Shaping a minibinder for a UPF0033 domain

The target is a UPF0033 domain-containing protein from Alphaproteobacteria, and the sequence may cover just one domain of it.

Target sequence: MRDDVEDDADSWRADRTLDARGLACPLPVLKARKWLVTMSAGETLLVEATDPMAAIDIPHLCQQDCHRLVRQERSADPGRPLLRFLIERGATAQPV

The 94-residue starting binder: SKSLYELIKEYGGSPGMVYLAIKIMAKKNPKLGKEALKVFKDKVKENGVDEAIKEFKEEFGEKVDGLLTEEDIDNLPDDSEELKKDFLEILKNQ

This is the structural model for those sequences.
């Protein structure tokens, strides 16, 4: 229902950043999941990846674990495309 | 140490984890890899991706058990662009 993001020039600002560039599937999603488990509800994680499977896995993780995928972008570098995902840690059915 | 199957089971699975398992199976035994891909494709068509992941874990779990641990994931197998393309097409054609 909510379509607002923080209204700004640096809309990729996040509480934590996971650099998963150069990591092959499924490492980006595994590391993102491990980080998100340790974060508080409402905290944000920026994930940067280059493996195209991350564009499938990260949204799937957000759906499966009930996190909000706030923003996703694919940047076409001819040699090394960059994928970015801004994720808001959701409340799980089983808070830690 | 945990196998790839155990990681998929604990996490609830992801499409990328299934792809990796099929890639490993195909490198060890091309016939097994083709069979696994076909089974996954058919299950996605019938029941959607989340159910297909569950069925894959049940049907092929022992065959991939112990193949990769969490530690081994840092040294993933060589990429297969043909297999990756085929796998992504399965997800597009739901």
């Amino acid at each position: 229902m909510r379509d607002d993001v923080e209204d700004d020039a640096d809309s990729w600002r996040a509480d934590r950043t996971l650099d998963a560039r150069g990591l092959a599937c499924p490492l980006p999603v595994l590391k993102a999941r491990k980080w998100l488990v340790t974060m508080s509800a409402g905290e944000t994680l920026l994930v940067e990846a280059t493996d195209p499977m991350a564009a499938i896995d990260i949204p799937h993780l957000c759906q499966q674990d009930c996190h909000r995928l706030v923003r996703q972008e694919r940047s076409a570098d001819p040699g090394r495309p960059l994928l970015r995902f801004l994720i808001e840690r959701g409340a799980t059915a089983q808070p830690v | 140490s945990k196998s790839l199957y155990e990681l998929i089971k604990e996490y609830g699975g992801s499409p990328g984890m299934v792809y990796l398992a099929i890639k490993i199976m195909a490198k060890k035994n091309p016939k097994l890899g083709k069979e696994a891909l076909k089974v996954f494709k058919d299950k996605v068509k019938e029941n959607g991706v989340d159910e297909a992941i569950k069925e894959f874990k049940e049907e092929f779990g022992e065959k991939v058990d112990g193949l990769l641990t969490e530690e081994d994931i840092d040294n993933l197998p060589d990429d297969s662009e043909e297999l990756k393309k085929d796998f992504l097409e399965i997800l597009k054609n739901q």

The site on the target includes a nonpolar patch (Cys25, Pro26, Leu27, Val29, Leu30), the basic Arg33 and Lys34, a second nonpolar patch (Pro52, Met53, Ile56), and the polar Asp51, Asp57, His60 and Gln64. Nothing here is measured: all structures and outcomes are computed predictions. Each trial makes replacements in the binder and is compared with the reference, the best design up to that point.

1. Is predicted binding impaired by E10D, M17A and E70N? No, it is preserved, and the reference stays. Binder Met17 packs against target Pro26 and Leu30, whereas alanine only grazes Pro26. Binder Tyr11 now reaches Leu30, which may compensate. Binder Asp10 gains a backbone hydrogen bond to target Arg33, while binder Gly12 loses one to target Gln64 and position 70 loses its faint touch on target Lys34.

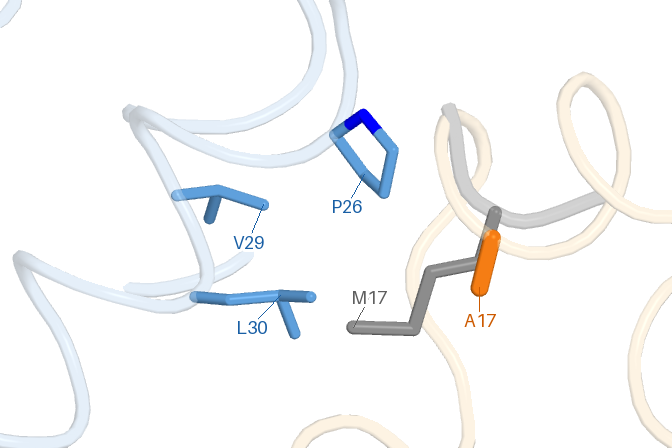
M17A near target Pro26, Val29 and Leu30, with the old side chain gray, the new one orange and target residues blue. Here and below, any dashes link polar atoms that lie close in one sampled model; only those that persist from model to model count as bonds in the text.

2. Is the P15R, G16I, M17Y variant predicted to be worse at binding than the reference? Yes, far worse, with no reliable placement on the target. In the reference, binder Pro15 rests on target Ile56 and His60, Gly16 hydrogen-bonds through its backbone to target Asp57, and Met17 covers target Pro26 and Leu30. Three larger side chains plausibly crowd this close approach.

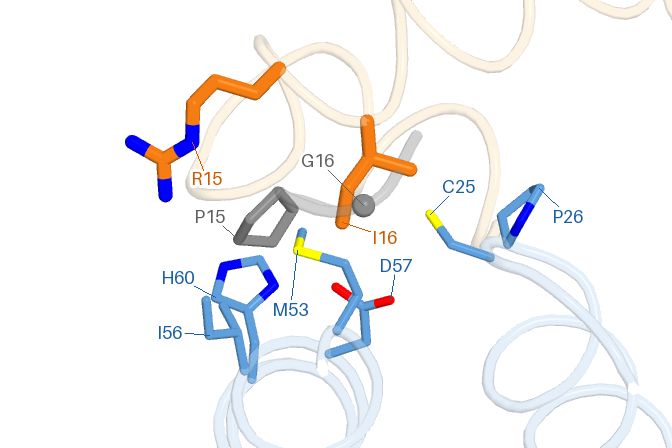
G16I and P15R with target Cys25, Pro26, Met53, Ile56, Asp57 and His60.

3. Is the D74V variant expected to be a stronger binder than the reference? No, equivalent, so it is not kept. Neither aspartate nor valine makes lasting contact with the target from this spot in the binder's fifth helix, which probably explains why removing the charge matters little.

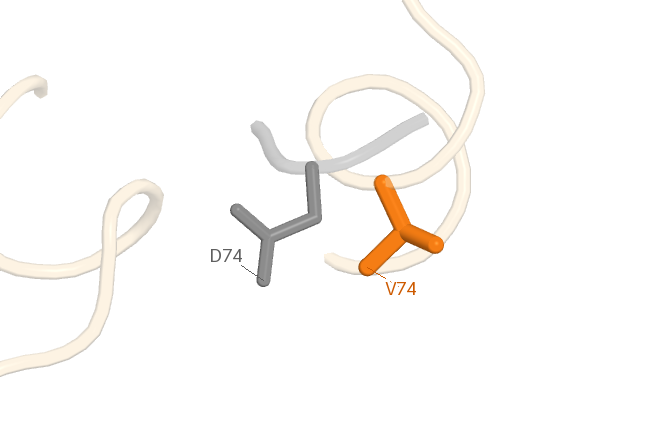
D74V, with the old binder laid onto the new pose and no target residue close enough to draw.

4. Do P15S and L91R reduce the binder's predicted affinity? Yes, greatly, and the complex can no longer be modelled with confidence. Binder Pro15 and Leu91 both pack against target Ile56 in the reference. A small polar serine and a charged arginine are likely poor partners for that hydrocarbon side chain, though their effects cannot be separated.

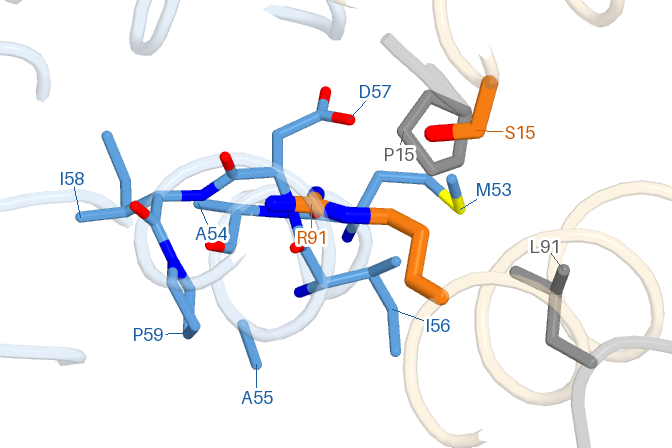
L91R and P15S laid onto the earlier pose, beside target Met53 through Pro59.

5. Do G13P, S14R and L20K together favour or disfavour modelled binding? They strongly disfavour it, leaving the binder's position uncertain. Binder Gly13 makes a backbone hydrogen bond to target Gln64 in the reference, Ser14 skims target Val29, Asp57 and His60, and Leu20 lies on target Pro26. Proline may distort the binder's loop, while the long charged side chains may fit badly near nonpolar surface.

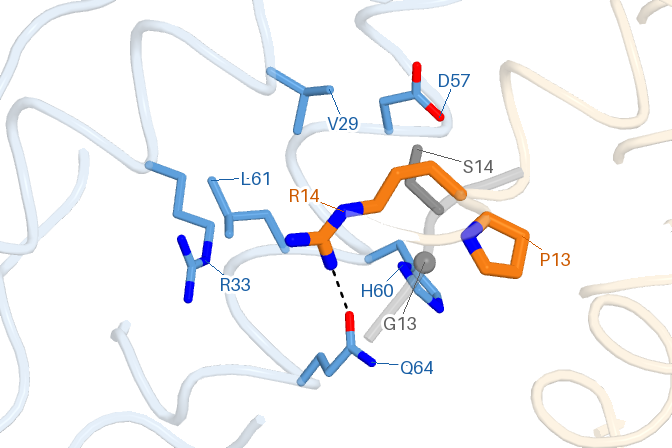
S14R and G13P with target Val29, Arg33, Asp57, His60, Leu61 and Gln64.

6. G16T would impair predicted recognition of the target: true? True, recognition is expected to suffer. Threonine keeps binder Gly16's backbone hydrogen bond to target Asp57, adds a side-chain one, and packs against target Cys25, Pro26 and Met53. Binder Gly12, however, loses its bond to target Gln64. The added contacts do not explain the decline; perhaps a branched side chain strains the fit where the binder's second helix meets the target.

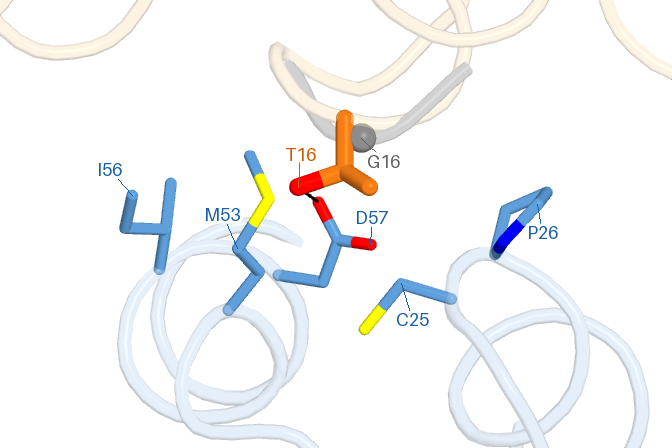
G16T with target Cys25, Pro26, Met53, Ile56 and Asp57.

7. Is computed binding impaired by P15L, L20R and I53F? Yes, severely, and no dependable pose emerges. The replacements remove binder Pro15 from target Ile56 and His60, put a charge where binder Leu20 meets target Pro26, and enlarge binder Ile53, which only brushes His60. Any of these could be responsible.

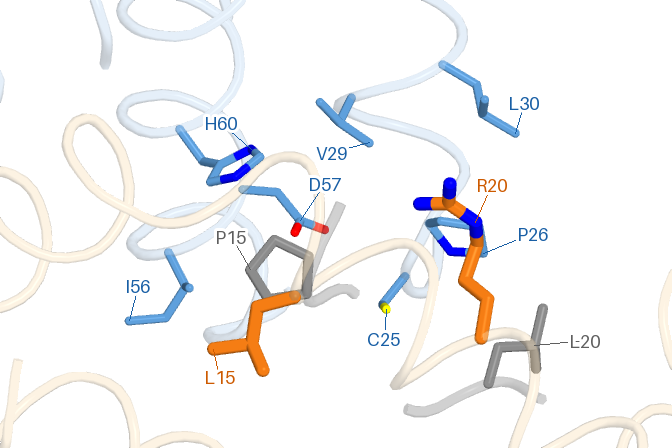
L20R and P15L laid onto the earlier pose, with target Cys25, Pro26, Val29, Leu30, Ile56, Asp57 and His60.

8. Is the L88I variant predicted to be worse at binding than the reference? No, it is better, and becomes the reference. Binder Leu88 packs on target Met53 alone, but isoleucine also reaches Pro52 and Ile56. Branching closer to the backbone seems to suit this nonpolar patch. Elsewhere, binder Leu4 and Tyr11 pick up target Leu27 and Leu30 respectively, although binder Gly12 lets go of target Gln64.

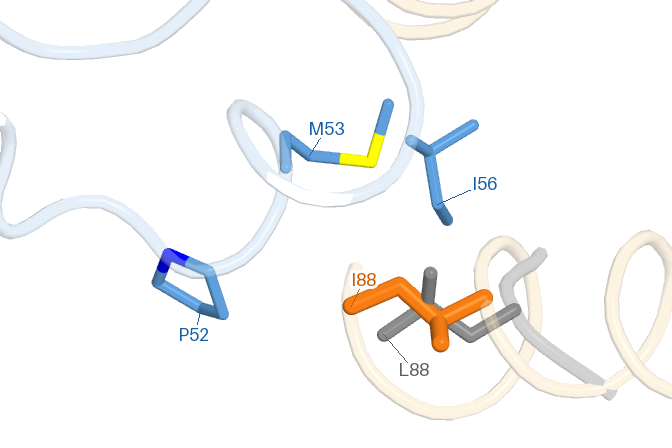
L88I with target Pro52, Met53 and Ile56.

9. Is the M17E, K84Q variant expected to be a stronger binder than the reference? Yes, stronger, and both replacements are carried forward. Glutamine keeps binder Lys84's packing on target Pro52 but gives up its salt bridge to Asp51. Glutamate at binder position 17 only grazes target Pro26, where methionine covers Pro26 and Leu30. The gain may lie elsewhere: binder Tyr11 and Gly12 form backbone hydrogen bonds to target Arg33, and Tyr11 packs against target Lys34.

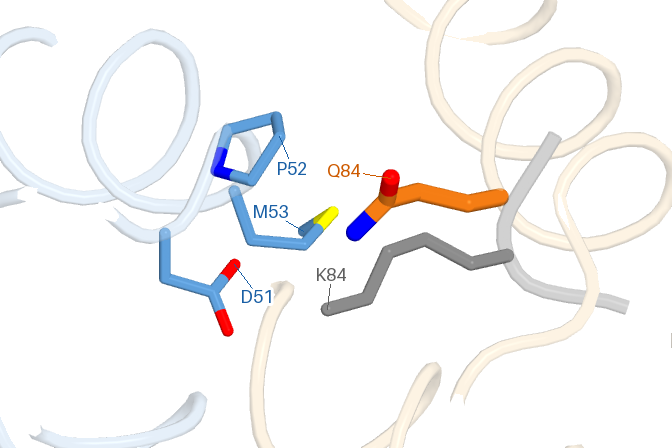
K84Q with target Asp51, Pro52 and Met53.

10. Do D50E and F87Q reduce predicted affinity? Yes, sharply, and the binder has no trustworthy placement. In the reference, binder Asp50 hydrogen-bonds to target His60 and binder Phe87 packs against target Met53. The longer glutamate could misplace the carboxylate, and glutamine lacks the aromatic face that suits methionine.

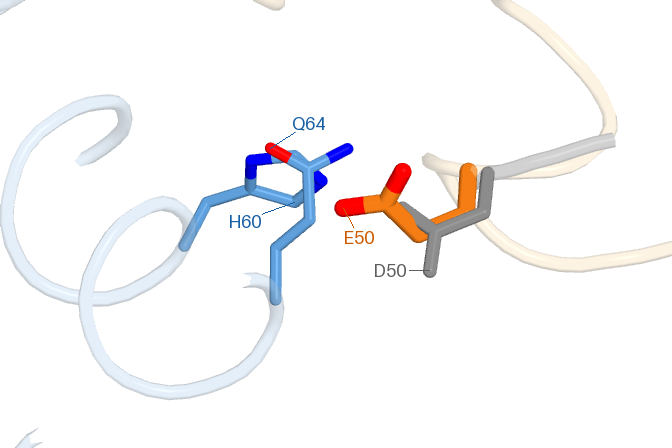
D50E laid onto the earlier pose, with target His60 and Gln64.

11. Do I8M, F40Y and I88V favour or disfavour modelled binding? They heavily disfavour it, and no convincing complex is found. Binder Ile8 ordinarily lies against target Leu30, and Ile88 against target Met53 and Ile56. Valine may be too short and methionine the wrong shape. Binder Phe40 has no regular target contact, so any effect of its replacement is probably indirect.

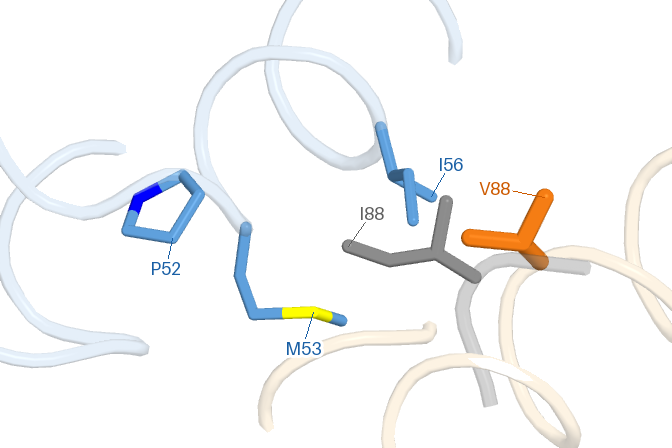
I88V with target Pro52, Met53 and Ile56.

12. L68I, L76P and D78E would impair predicted recognition: true? Not true; recognition is expected to improve, and this variant becomes the reference. All three sit in binder loops, with no persistent target contact before or after. Binder Ile8 gains packing on target Pro26. Proline might stiffen its loop, but the contacts do not reveal which replacement helps.

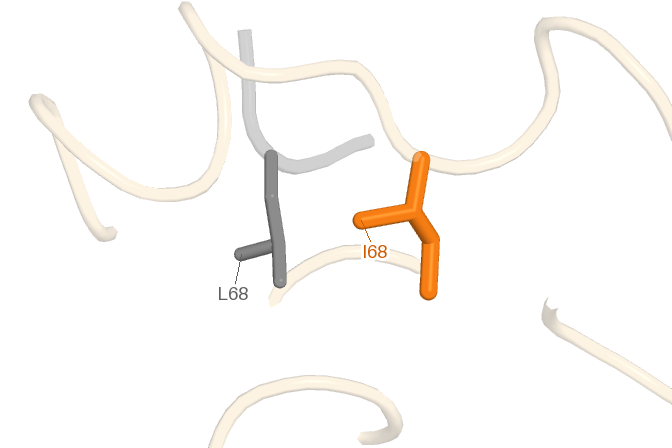
L68I, with the old binder laid onto the new pose and no target residue near enough to draw.

13. Is predicted binding impaired by S14T and I53R? Yes, badly, with no credible pose. Binder Ser14 now packs against target Val29 and hydrogen-bonds to Arg33. Threonine retains a hydroxyl, but its extra methyl may crowd the loop. Alternatively, arginine in place of binder Ile53 may be unwelcome near target His60.

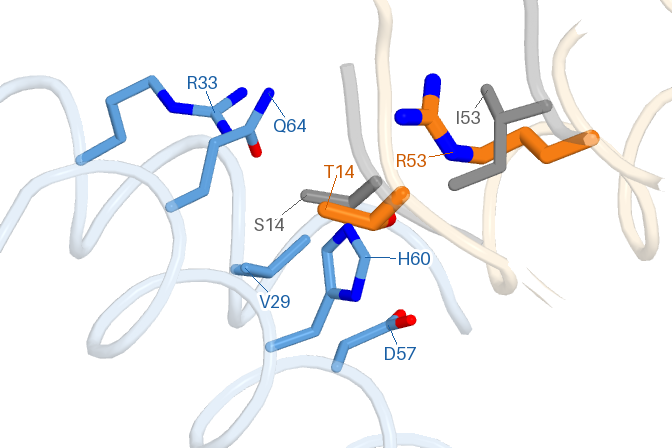
S14T and I53R with target Val29, Arg33, Asp57, His60 and Gln64.

14. Is the S14P, D50G, I53V variant predicted to be worse at binding than the reference? Yes, much worse. Proline still meets target Val29 but lacks binder Ser14's hydrogen bond to target Arg33. Binder positions 50 and 53 both lose touch with target His60, and binder Ile8 leaves target Pro26. The missing hydrogen bonds are a plausible cause.

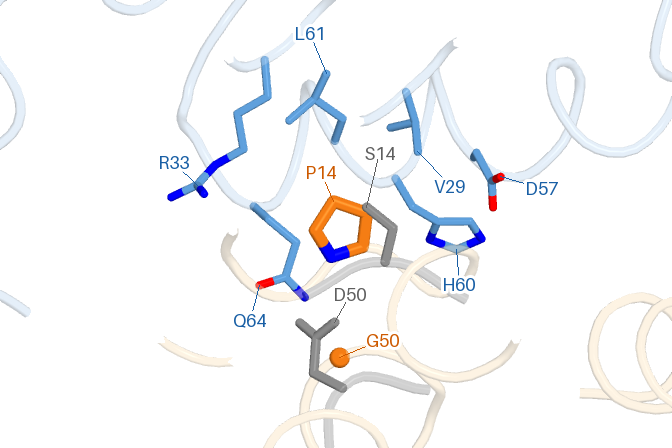
S14P and D50G with target Val29, Arg33, Asp57, His60, Leu61 and Gln64.

15. Is the L7W, S14Q, L91P variant expected to be a stronger binder than the reference? No, far weaker. Glutamine at binder position 14 trades target Arg33 for hydrogen bonds to His60 and Gln64. Tryptophan loses binder Leu7's packing on target Leu30, and proline, which tends to break helices, loses binder Leu91's on target Ile56. The new polar contacts apparently cannot offset these losses.

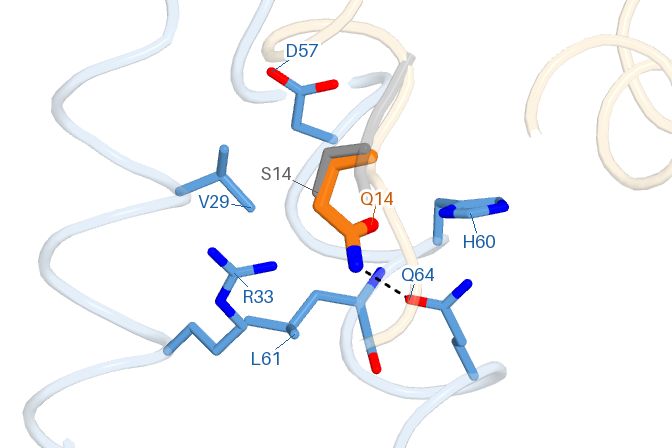
S14Q with target Val29, Arg33, Asp57, His60, Leu61 and Gln64.

16. Do G16A and I88K reduce predicted affinity? Yes, by a wide margin. Alanine keeps binder Gly16's backbone bond to target Asp57 and adds packing on Pro26. Lysine merely brushes target Pro52, whereas binder Ile88 covers Pro52, Met53 and Ile56, so this nonpolar patch probably loses a valuable partner. Binder Ser14 also loses its bond to target Arg33.

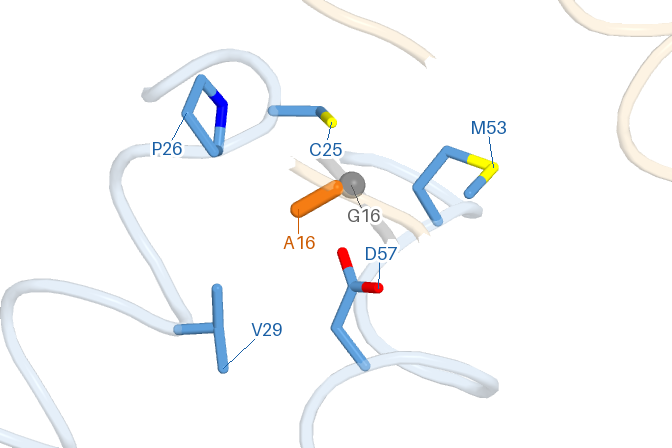
G16A with target Cys25, Pro26, Val29, Met53 and Asp57.

17. Do G16A and V64I favour or disfavour modelled binding? They disfavour it. Alanine again touches target Pro26 and retains the bond to Asp57, but binder Leu7 slips off target Leu30. Binder position 64 stays clear of the target with either side chain. Together with G16T, this suggests that position 16 prefers glycine, although alanine is never tested alone.

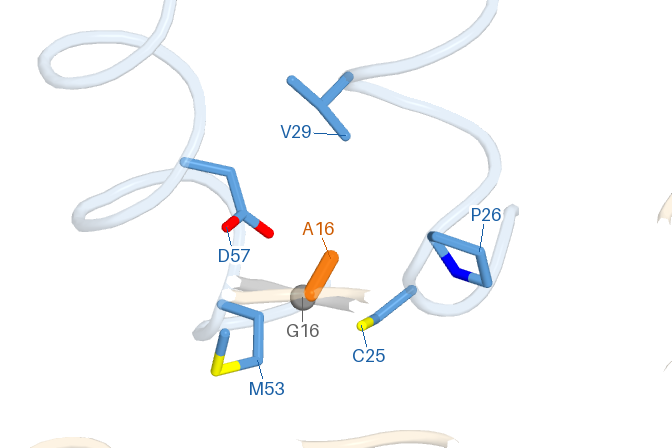
G16A beside target Cys25, Pro26, Val29, Met53 and Asp57.

18. G12F and I24K would impair predicted recognition: true? True, recognition is expected to decline. Phenylalanine loses binder Gly12's backbone bond to target Arg33, while binder position 24 remains out of contact. The binder's first helix seems to shift: Leu4 exchanges target Pro26 and Leu27 for Leu30 and Lys31, and Leu7 leaves Leu30. The loop may need glycine's flexibility.

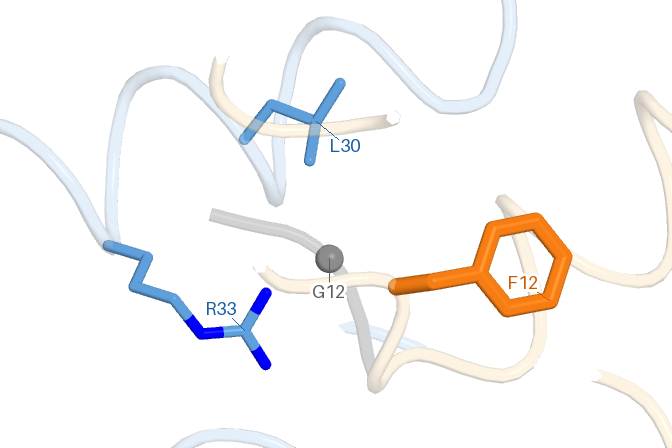
G12F with target Leu30 and Arg33.

The best design overall is the reference from trial 12, carrying M17E, L68I, L76P, D78E, K84Q and L88I. It is predicted to bind far better than the starting design, with a confidently modelled interface.

Its sequence: SKSLYELIKEYGGSPGEVYLAIKIMAKKNPKLGKEALKVFKDKVKENGVDEAIKEFKEEFGEKVDGLITEEDIDNPPEDSEELQKDFIEILKNQ

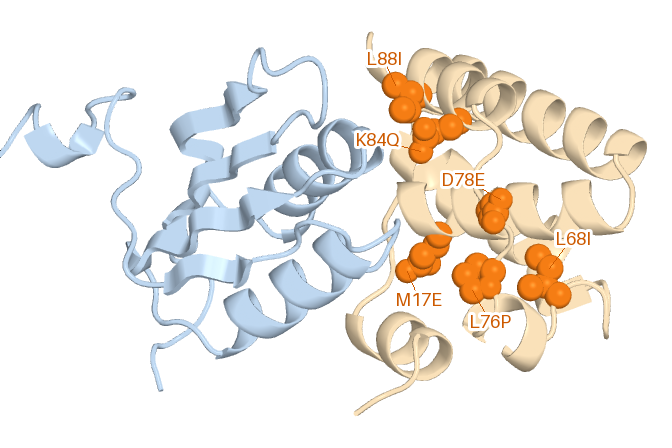
The final complex, with the target pale blue, the binder pale orange and side chains that differ from the start as orange spheres.

What does this target want from a binder? The predictions favour nonpolar cover for both patches. Binder Leu4, Leu7, Ile8, Tyr11 and Leu20 cover the one around target Pro26, Leu27 and Leu30. Binder Pro15, Tyr19, Phe87, Ile88 and Leu91 cover the one around target Pro52, Met53 and Ile56, with isoleucine preferred to leucine at 88.

They also favour a compact Gly12-Gly13-Ser14-Pro15-Gly16 stretch in the binder, which hydrogen-bonds to target Arg33, Gln64 and Asp57, supported by binder Asp50 at target His60. Binder position 17 need not be nonpolar, and the salt bridge from position 84 appears dispensable. The predictions argue against enlarging the compact stretch or putting charged or polar groups at binder positions 20, 87, 88 and 91, though most of that evidence comes from combined replacements.